Engineer: An isoleucine near the end of a helix has several nanobody side chains gathered around it. It belongs to our target, a Bacillota protein containing the C-terminal domain of sporulation initiation factor Spo0A.

The target sequence is: MDRLSGMLLDMGITPDLKGFECIKIGVSMLVAKKTEYTSMTKDLYPDIAKITGTTSSGVERSIRYARKKAIAQDHGEIYETIGVSPYTTNLSNVQFLHCIAYRIIQKEREERS

The starting nanobody, numbered sequentially along its chain, is: QVQLQESGGGLVQAGGSLRLSCAASRSISSFTKTNWYRQPPGMQRELVATISSFGNTNYADSVKGRFTISRDRARNTVYLQMNSLKPEDTGVYYCNAEEYIYTRYRIEQYWGQGTQVTVSS

Co-folded model of the target and the binder:
């Protein structure tokens, strides 16, 4: 199981959710820095939508649903996983994806040192 | 590597039906899209049907209402049900799968070898 899938599972985001795939693709793109993403609606969501065969709004809703489900069932797993608390930080889709991507980048740097 | 194997092709009379199968060598849940293409004699390969990971289906106008794409995750198989077949449907039908490779940040495509469908008058 790759690190990203494990992080999503730890936060209660399971593979049966459409957002699972969308988040994995979106985070992988942010980690790779394949493009500079300045707007989720103009850049990131359309790219994910093309890959997954849906619309940008479908991507946004799927990520939002997964994120809200994780927050609703959270007992500290989100903080343990990405280092940010949804109770003290307004965790938007943008922030959620970036926090996950940042944690992966940090862990990869630590493994190389 | 992913291997795709088509089956179910053959000779059929106009108005008849066939069901094509595309068996995958590993879980089809990893594919972002699975497609059926066909290549009529002397023509370019054309997209016939798509099923996405979201379950959305799309069809070429020439087959809408007659063809249905579906999948069975337990059998790792994608199907193309072809009803009301016409001579124009004659060609080699190819299964194609698209997978996003998270470690390489790109789409990989996999192709079957094709199965011949011949519709006689």
């Amino acid at each position: 199981m790759d690190r990203l899938s494990g992080m999503l599972l730890d936060m209660g985001i399971t593979p049966d959710l459409k957002g699972f795939e969308c988040i994995k693709i979106g985070v992988s793109m942010l980690v790779a820095k394949k493009t500079e993403y300045t707007s989720m609606t103009k850049d990131l969501y359309p790219d994910i939508a093309k890959i997954t065969g849906t619309t940008s709004s479908g991507v946004e809703r799927s990520i939002r649903y997964a994120r809200k489900k994780a927050i609703a069932q959270d007992h500290g797993e989100i903080y343990e996983t990405i280092g940010v608390s949804p109770y003290t930080t307004n965790l938007s889709n943008v922030q959620f994806l970036h926090c996950i991507a940042y944690r992966i980048i940090q862990k990869e740097r630590e493994e190389r040192s | 590597q992913v291997q795709l194997q088509e089956s179910g092709g053959g000779l059929v009379q106009a108005g008849g039906s066939l069901r094509l199968s595309c068996a995958a060598s590993r879980s089809i849940s990893s594919f972002t899209k699975t497609n059926w293409y066909r290549q009529p004699p002397g023509m370019q390969r054309e997209l016939v049907a798509t099923i996405s990971s979201f379950g959305n289906t799309n069809y070429a106008d020439s087959v809408k209402g007659r063809f249905t794409i579906s999948r069975d995750r337990a059998r790792n198989t994608v199907y193309l049900q072809m009803n009301s077949l016409k001579p124009e449907d004659t060609g080699v039908y190819y299964c194609n799968a698209e997978e996003y490779i998270y470690t390489r940040y790109r789409i990989e495509q996999y192709w079957g070898q094709g199965t011949q469908v011949t519709v006689s008058s």

How do they meet?

Analyst: All the structures and outcomes here are model predictions, with no experiment behind them. That isoleucine is target I51. The nanobody's CDR1 holds the backbone at K50 and I51, CDR2 reaches E21 and the loop at G53, and CDR3 covers I51 and the helix face from K24 to A32. Each mutant is compared with the parent sequence, meaning the best design so far.

Engineer: What happens with the nanobody replacements S53G, F54N and Y100M?

Analyst: The mutant scores far below the parent sequence and has no reliable pose. It gives up the S53 hydroxyl that bonds to target E21, the F54 ring against target K18, C22, T52 and T54, and the Y100 ring on target I25 and I51. Any of these losses could matter.

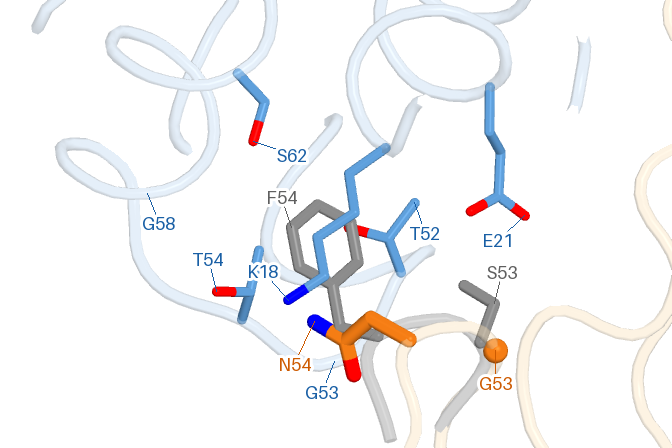
F54N and S53G overlaid on the parent pose near target K18, E21 and T54, with old side chains gray, new ones orange and target residues blue. In every panel, a dashed line is a polar contact in that particular model; the description keeps to bonds found in a majority of the models.

Engineer: And S52E by itself?

Analyst: It scores far below, with no dependable placement. In CDR2, S52 lies against target G53. Glycine offers mostly backbone, so a carboxylate here may shed water without finding a charged partner.

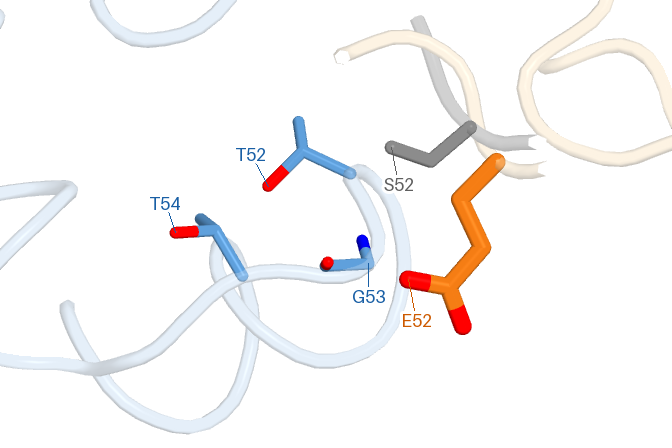
S52E beside target T52, G53 and T54.

Engineer: How about T32V, K33G and S53T?

Analyst: Far below the parent sequence is where this one scores. Binder T32 and K33 normally hydrogen-bond to the backbone of target I51 and K50. Valine lacks a hydroxyl, glycine loosens the loop, and threonine adds a methyl near target E21. The pose is too uncertain to separate these effects.

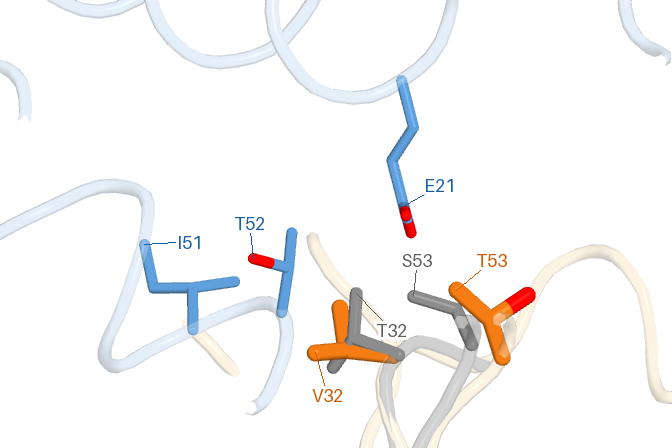
T32V and S53T overlaid on the parent pose near target E21, I51 and T52.

Engineer: What do F54H, Y100H and Y102V do?

Analyst: Together they score far below, and the model cannot settle on a complex. Histidine is smaller and more polar than the rings it replaces, and valine has less reach than Y102, which rests on target K24 and I25. Reduced nonpolar coverage is a plausible cause.

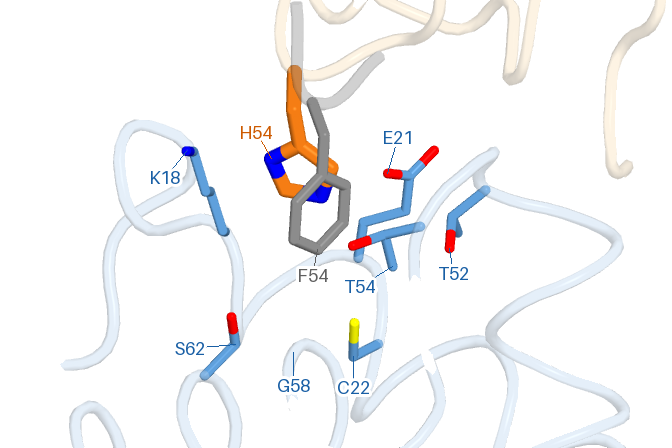
F54H overlaid on the parent pose among target K18, C22, T52 and T54.

Engineer: Suppose we take S52D, Y102W and Y105W.

Analyst: That mutant also scores far below, without a trustworthy pose. It places an acid by target G53 and enlarges both Y102 and Y105, the CDR3 ring on target S28 and A32. Either charge or crowding could be responsible.

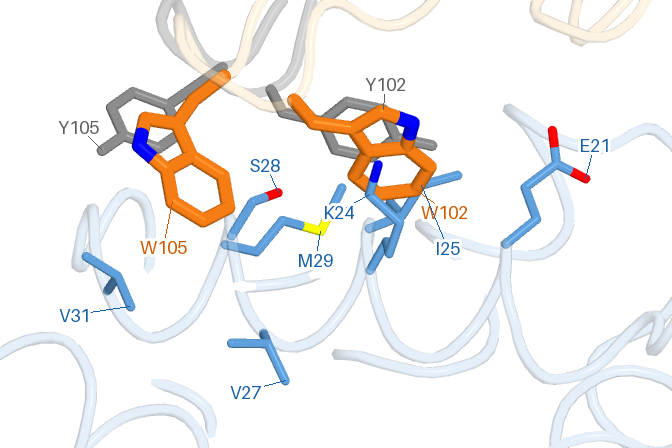
Y105W and Y102W overlaid on the parent pose along target K24, I25 and S28.

Engineer: What about S52D alone?

Analyst: It scores far below as well, again with no clear placement. Both acids now fare poorly where serine meets target G53, which points to charge more than length. The aspartate could account for the previous result, so the tryptophans remain unjudged.

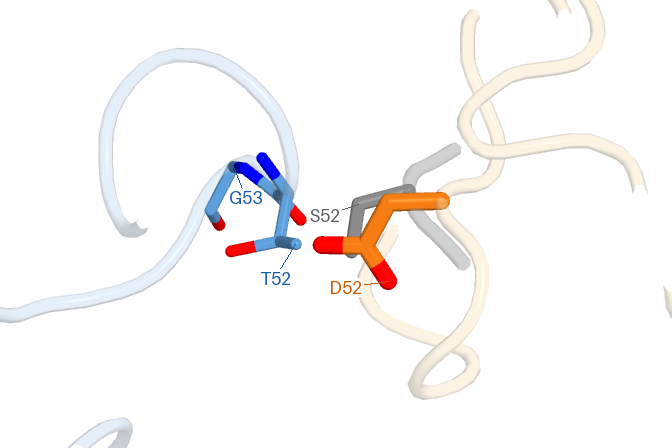
S52D next to target T52 and G53.

Engineer: How does the combination T34M, Y100F and Y105V fare?

Analyst: It scores above the parent sequence and takes its place. F100 loses the tyrosine's hydrogen bond to target S28, but keeps I25 and I51 and reaches M29. V105 keeps target S28 and A32 and also touches M29. This largely nonpolar helix face may suit side chains without hydroxyls. Binder residue 34, in CDR1, makes no lasting target contact before or after, though it could act indirectly. No single replacement can take the credit.

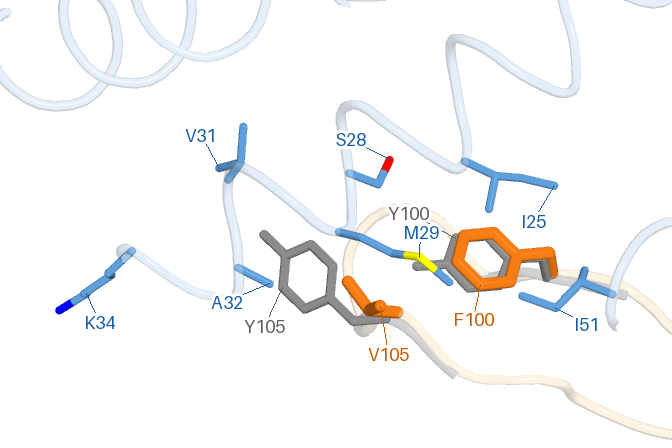
Y100F and Y105V against target I25, S28, M29, A32 and I51.

Engineer: On that background, what does S52I do?

Analyst: This mutant scores above its parent sequence, so I52 is carried forward. Like serine, it touches target G53, perhaps covering that flat backbone better with its branched hydrocarbon. Binder F54 gains contact with target D16. Meanwhile, binder T32 stops packing against target I51, and binder N56 loses its hydrogen bond to the G53 backbone, so the gain comes with a rearrangement.

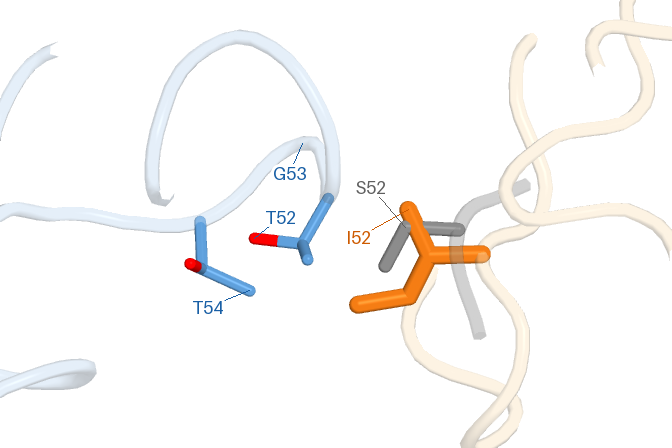
S52I alongside target T52, G53 and T54.

Engineer: And S53N, F54Y and I107F?

Analyst: They score far below the new parent sequence, leaving the pose unresolved. All add bulk: at the bond to target E21, at the ring now lying on target D16, L17 and K18, and at the CDR3 contact with target I51. Crowding is possible at any of them.

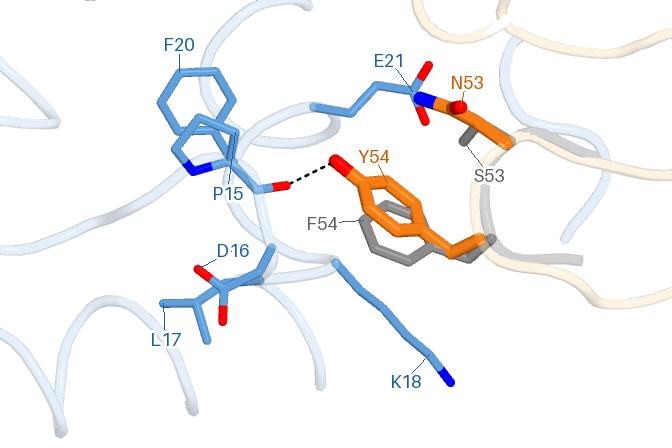
F54Y and S53N near target D16, L17, K18 and E21.

Engineer: What comes of K33S, F54K and Y102D?

Analyst: The result scores far below, and no convincing complex emerges. Serine may not reach the target K50 backbone, and lysine brings positive charge toward target K18. Aspartate might pair with target K24, but it cannot cover I25 as the Y102 ring does.

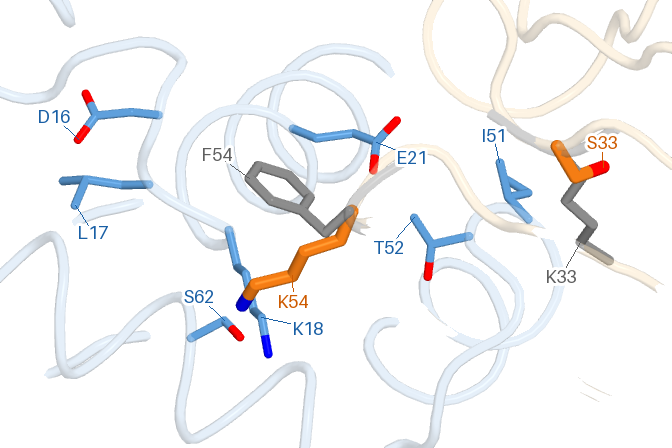
F54K and K33S overlaid on the parent pose near target K18, E21 and I51.

Engineer: Where do T32D, F54W and F100L land?

Analyst: They score far below, with the nanobody's position in doubt. An acid replaces the hydrogen-bond donor facing the target I51 backbone, a wider ring meets target D16 to K18, and leucine replaces the flat ring over target I25 and I51. Their shares are unclear.

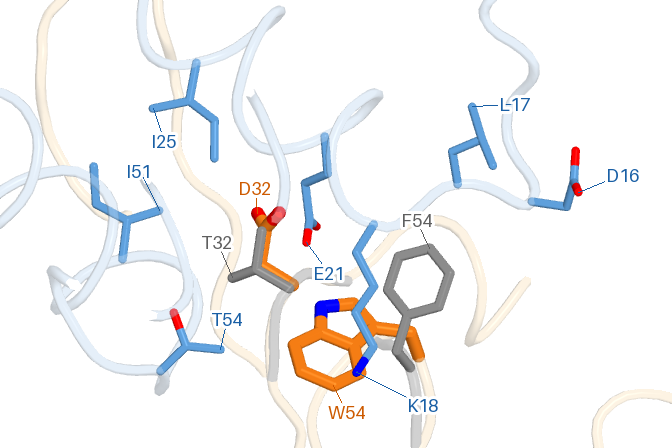
F54W and T32D overlaid on the parent pose near target L17, K18, E21 and I51.

Engineer: How about S53H, N56G and F100N?

Analyst: This set scores far below too, lacking a credible pose. Binder N56 has no persistent contact left to lose. Likelier causes are a bulky histidine by target E21 and a polar amide on nonpolar target I25 and I51, though glycine could also alter the loop.

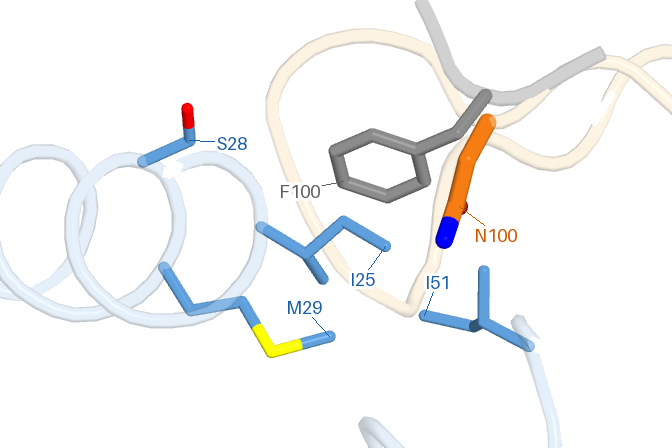
F100N overlaid on the parent pose near target I25, S28, M29 and I51.

Engineer: What does T32D do on its own?

Analyst: It scores far below the parent sequence, and the placement becomes unreliable. Threonine can donate a hydrogen bond to the target I51 backbone, whereas charged aspartate cannot. The acid would also sit near target E21 and nonpolar I25, probably a poor environment for it. This replacement could explain the earlier mutant containing it.

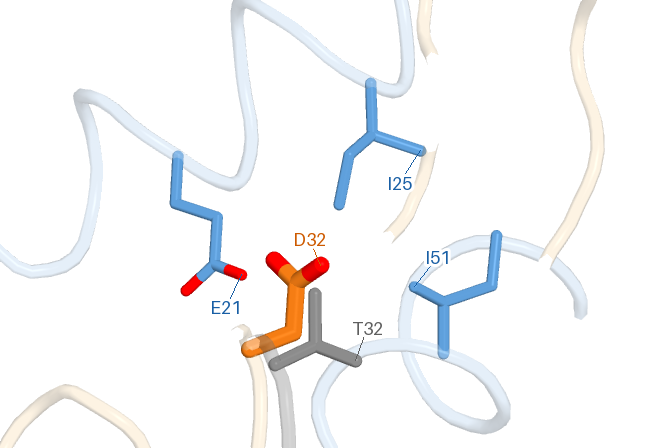
T32D among target E21, I25 and I51.

Engineer: And F54L?

Analyst: That scores below the parent sequence. Leucine keeps target K18 but loses D16 and L17. Binder I52 also leaves target G53, and binder S53 loses its bond to target E21. The ring seems to brace CDR2 in a way that hydrophobicity alone does not.

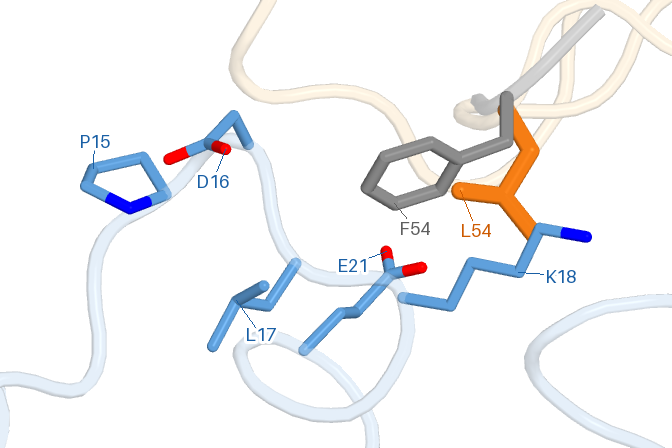
F54L near target D16, L17, K18 and E21.

Engineer: What happens with I52Y, F54Y and F100V?

Analyst: The mutant scores far below and finds no well-defined pose. Tyrosine may be too large against target G53, the added hydroxyl may disturb packing at target D16 to K18, and valine may be too short to span target I25 and I51. None is isolated here.

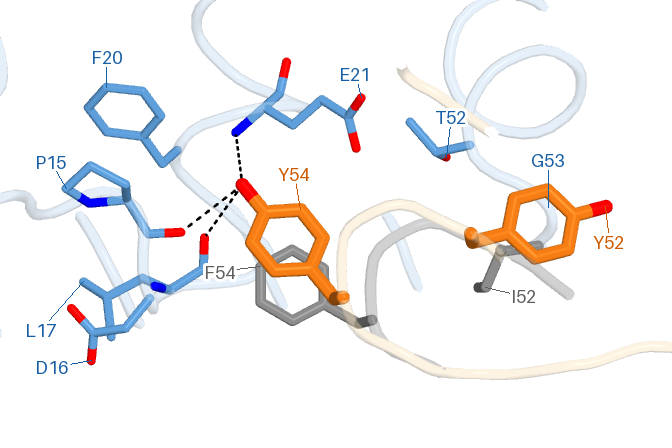
F54Y and I52Y near target D16, L17, E21 and G53.

Engineer: How does Y102F compare?

Analyst: It scores below the parent sequence. The ring still rests on target K24 and I25, but the contact with S28 goes. The parent's hydroxyl shows no steady hydrogen bond, so the contacts only partly explain this. Its extra reach or polarity may help.

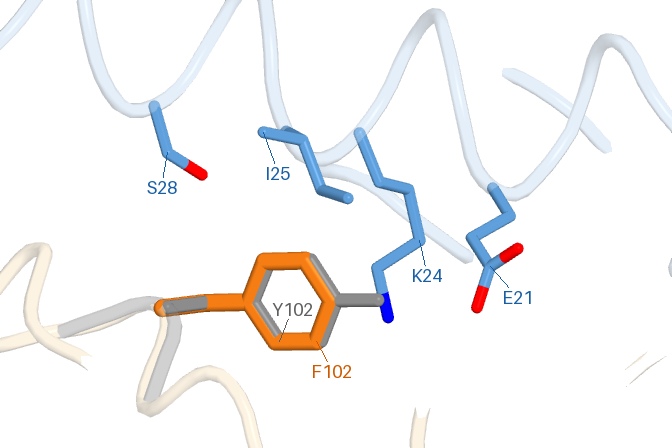
Y102F beside target E21, K24, I25 and S28.

Engineer: What about T32I, S53K and F54Y?

Analyst: These score far below, despite some attractive contacts. K53 forms a salt bridge with target E21, and binder Y102 gains a hydrogen bond to it. I32 trades its backbone bond for packing on target I51. However, Y54 leaves target D16 and L17 for T54 while keeping K18, and binder V105 loses target A32. The new polar contacts apparently do not offset the shifted fit.

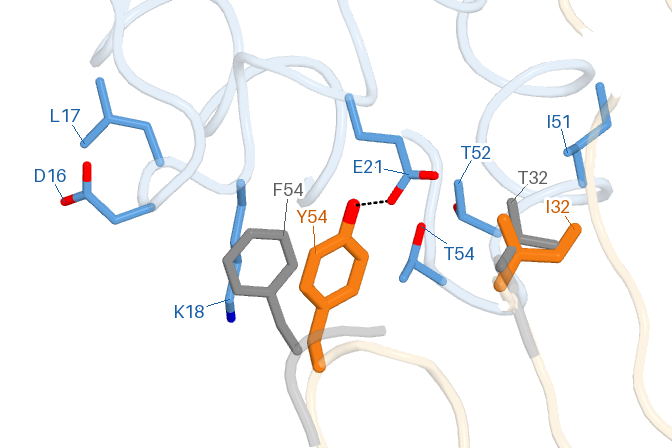
F54Y and T32I near target D16, L17, K18, I51 and T54.

Engineer: And T32I alone?

Analyst: It scores about level with the parent sequence, which stays unchanged. Packing on target I51 seems to compensate for the lost backbone bond. That bond therefore looks replaceable, and the previous drop more likely involves S53K, F54Y or the combination.

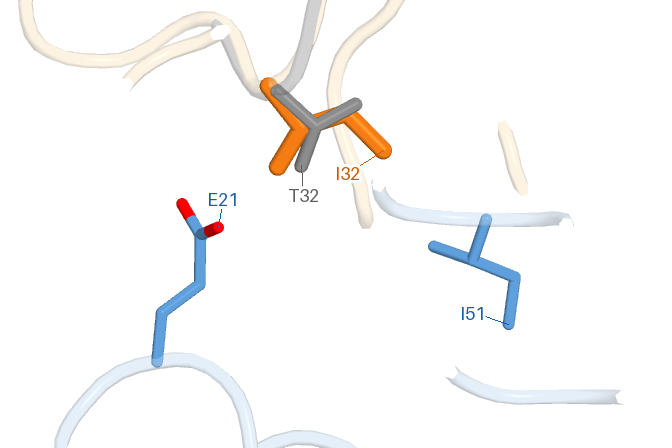
T32I beside target E21 and I51.

Engineer: Which design comes out best overall?

Analyst: The one carrying T34M, S52I, Y100F and Y105V. It scores far above the start, although its predicted interface is only moderately confident.

Its sequence is: QVQLQESGGGLVQAGGSLRLSCAASRSISSFTKMNWYRQPPGMQRELVATIISFGNTNYADSVKGRFTISRDRARNTVYLQMNSLKPEDTGVYYCNAEEFIYTRVRIEQYWGQGTQVTVSS

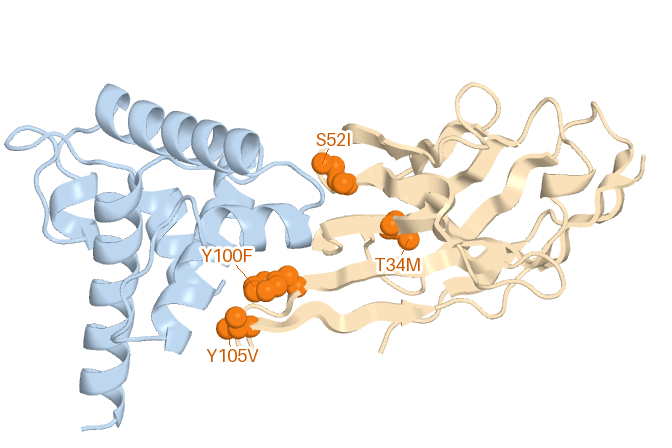
The final complex, with the target pale blue, the binder pale orange and side chains that differ from the start as orange spheres.

Engineer: So what does this target want from a binder?

Analyst: The predictions favor nonpolar coverage of its helices, supported by a few polar contacts. In CDR3, F100 lies on target I25 and I51, V105 on S28, M29 and A32, and I107 on I51, though none of these is tested singly. At binder position 102, tyrosine is preferred to phenylalanine over target K24 to S28.

In CDR2, they favor isoleucine at 52 against target G53 and phenylalanine at 54 against target D16 to K18. Binder S53 bonds to target E21, and in CDR1, K33 bonds to the target K50 backbone. Both are sensible to keep, but their replacements only occur in groups. Binder position 32 accepts threonine or isoleucine beside target I51.

The clearest things to avoid are acids at binder position 52 and aspartate at 32, followed by leucine at 54. A new salt bridge or hydrogen bond is no guarantee of better predicted binding when the surrounding packing shifts.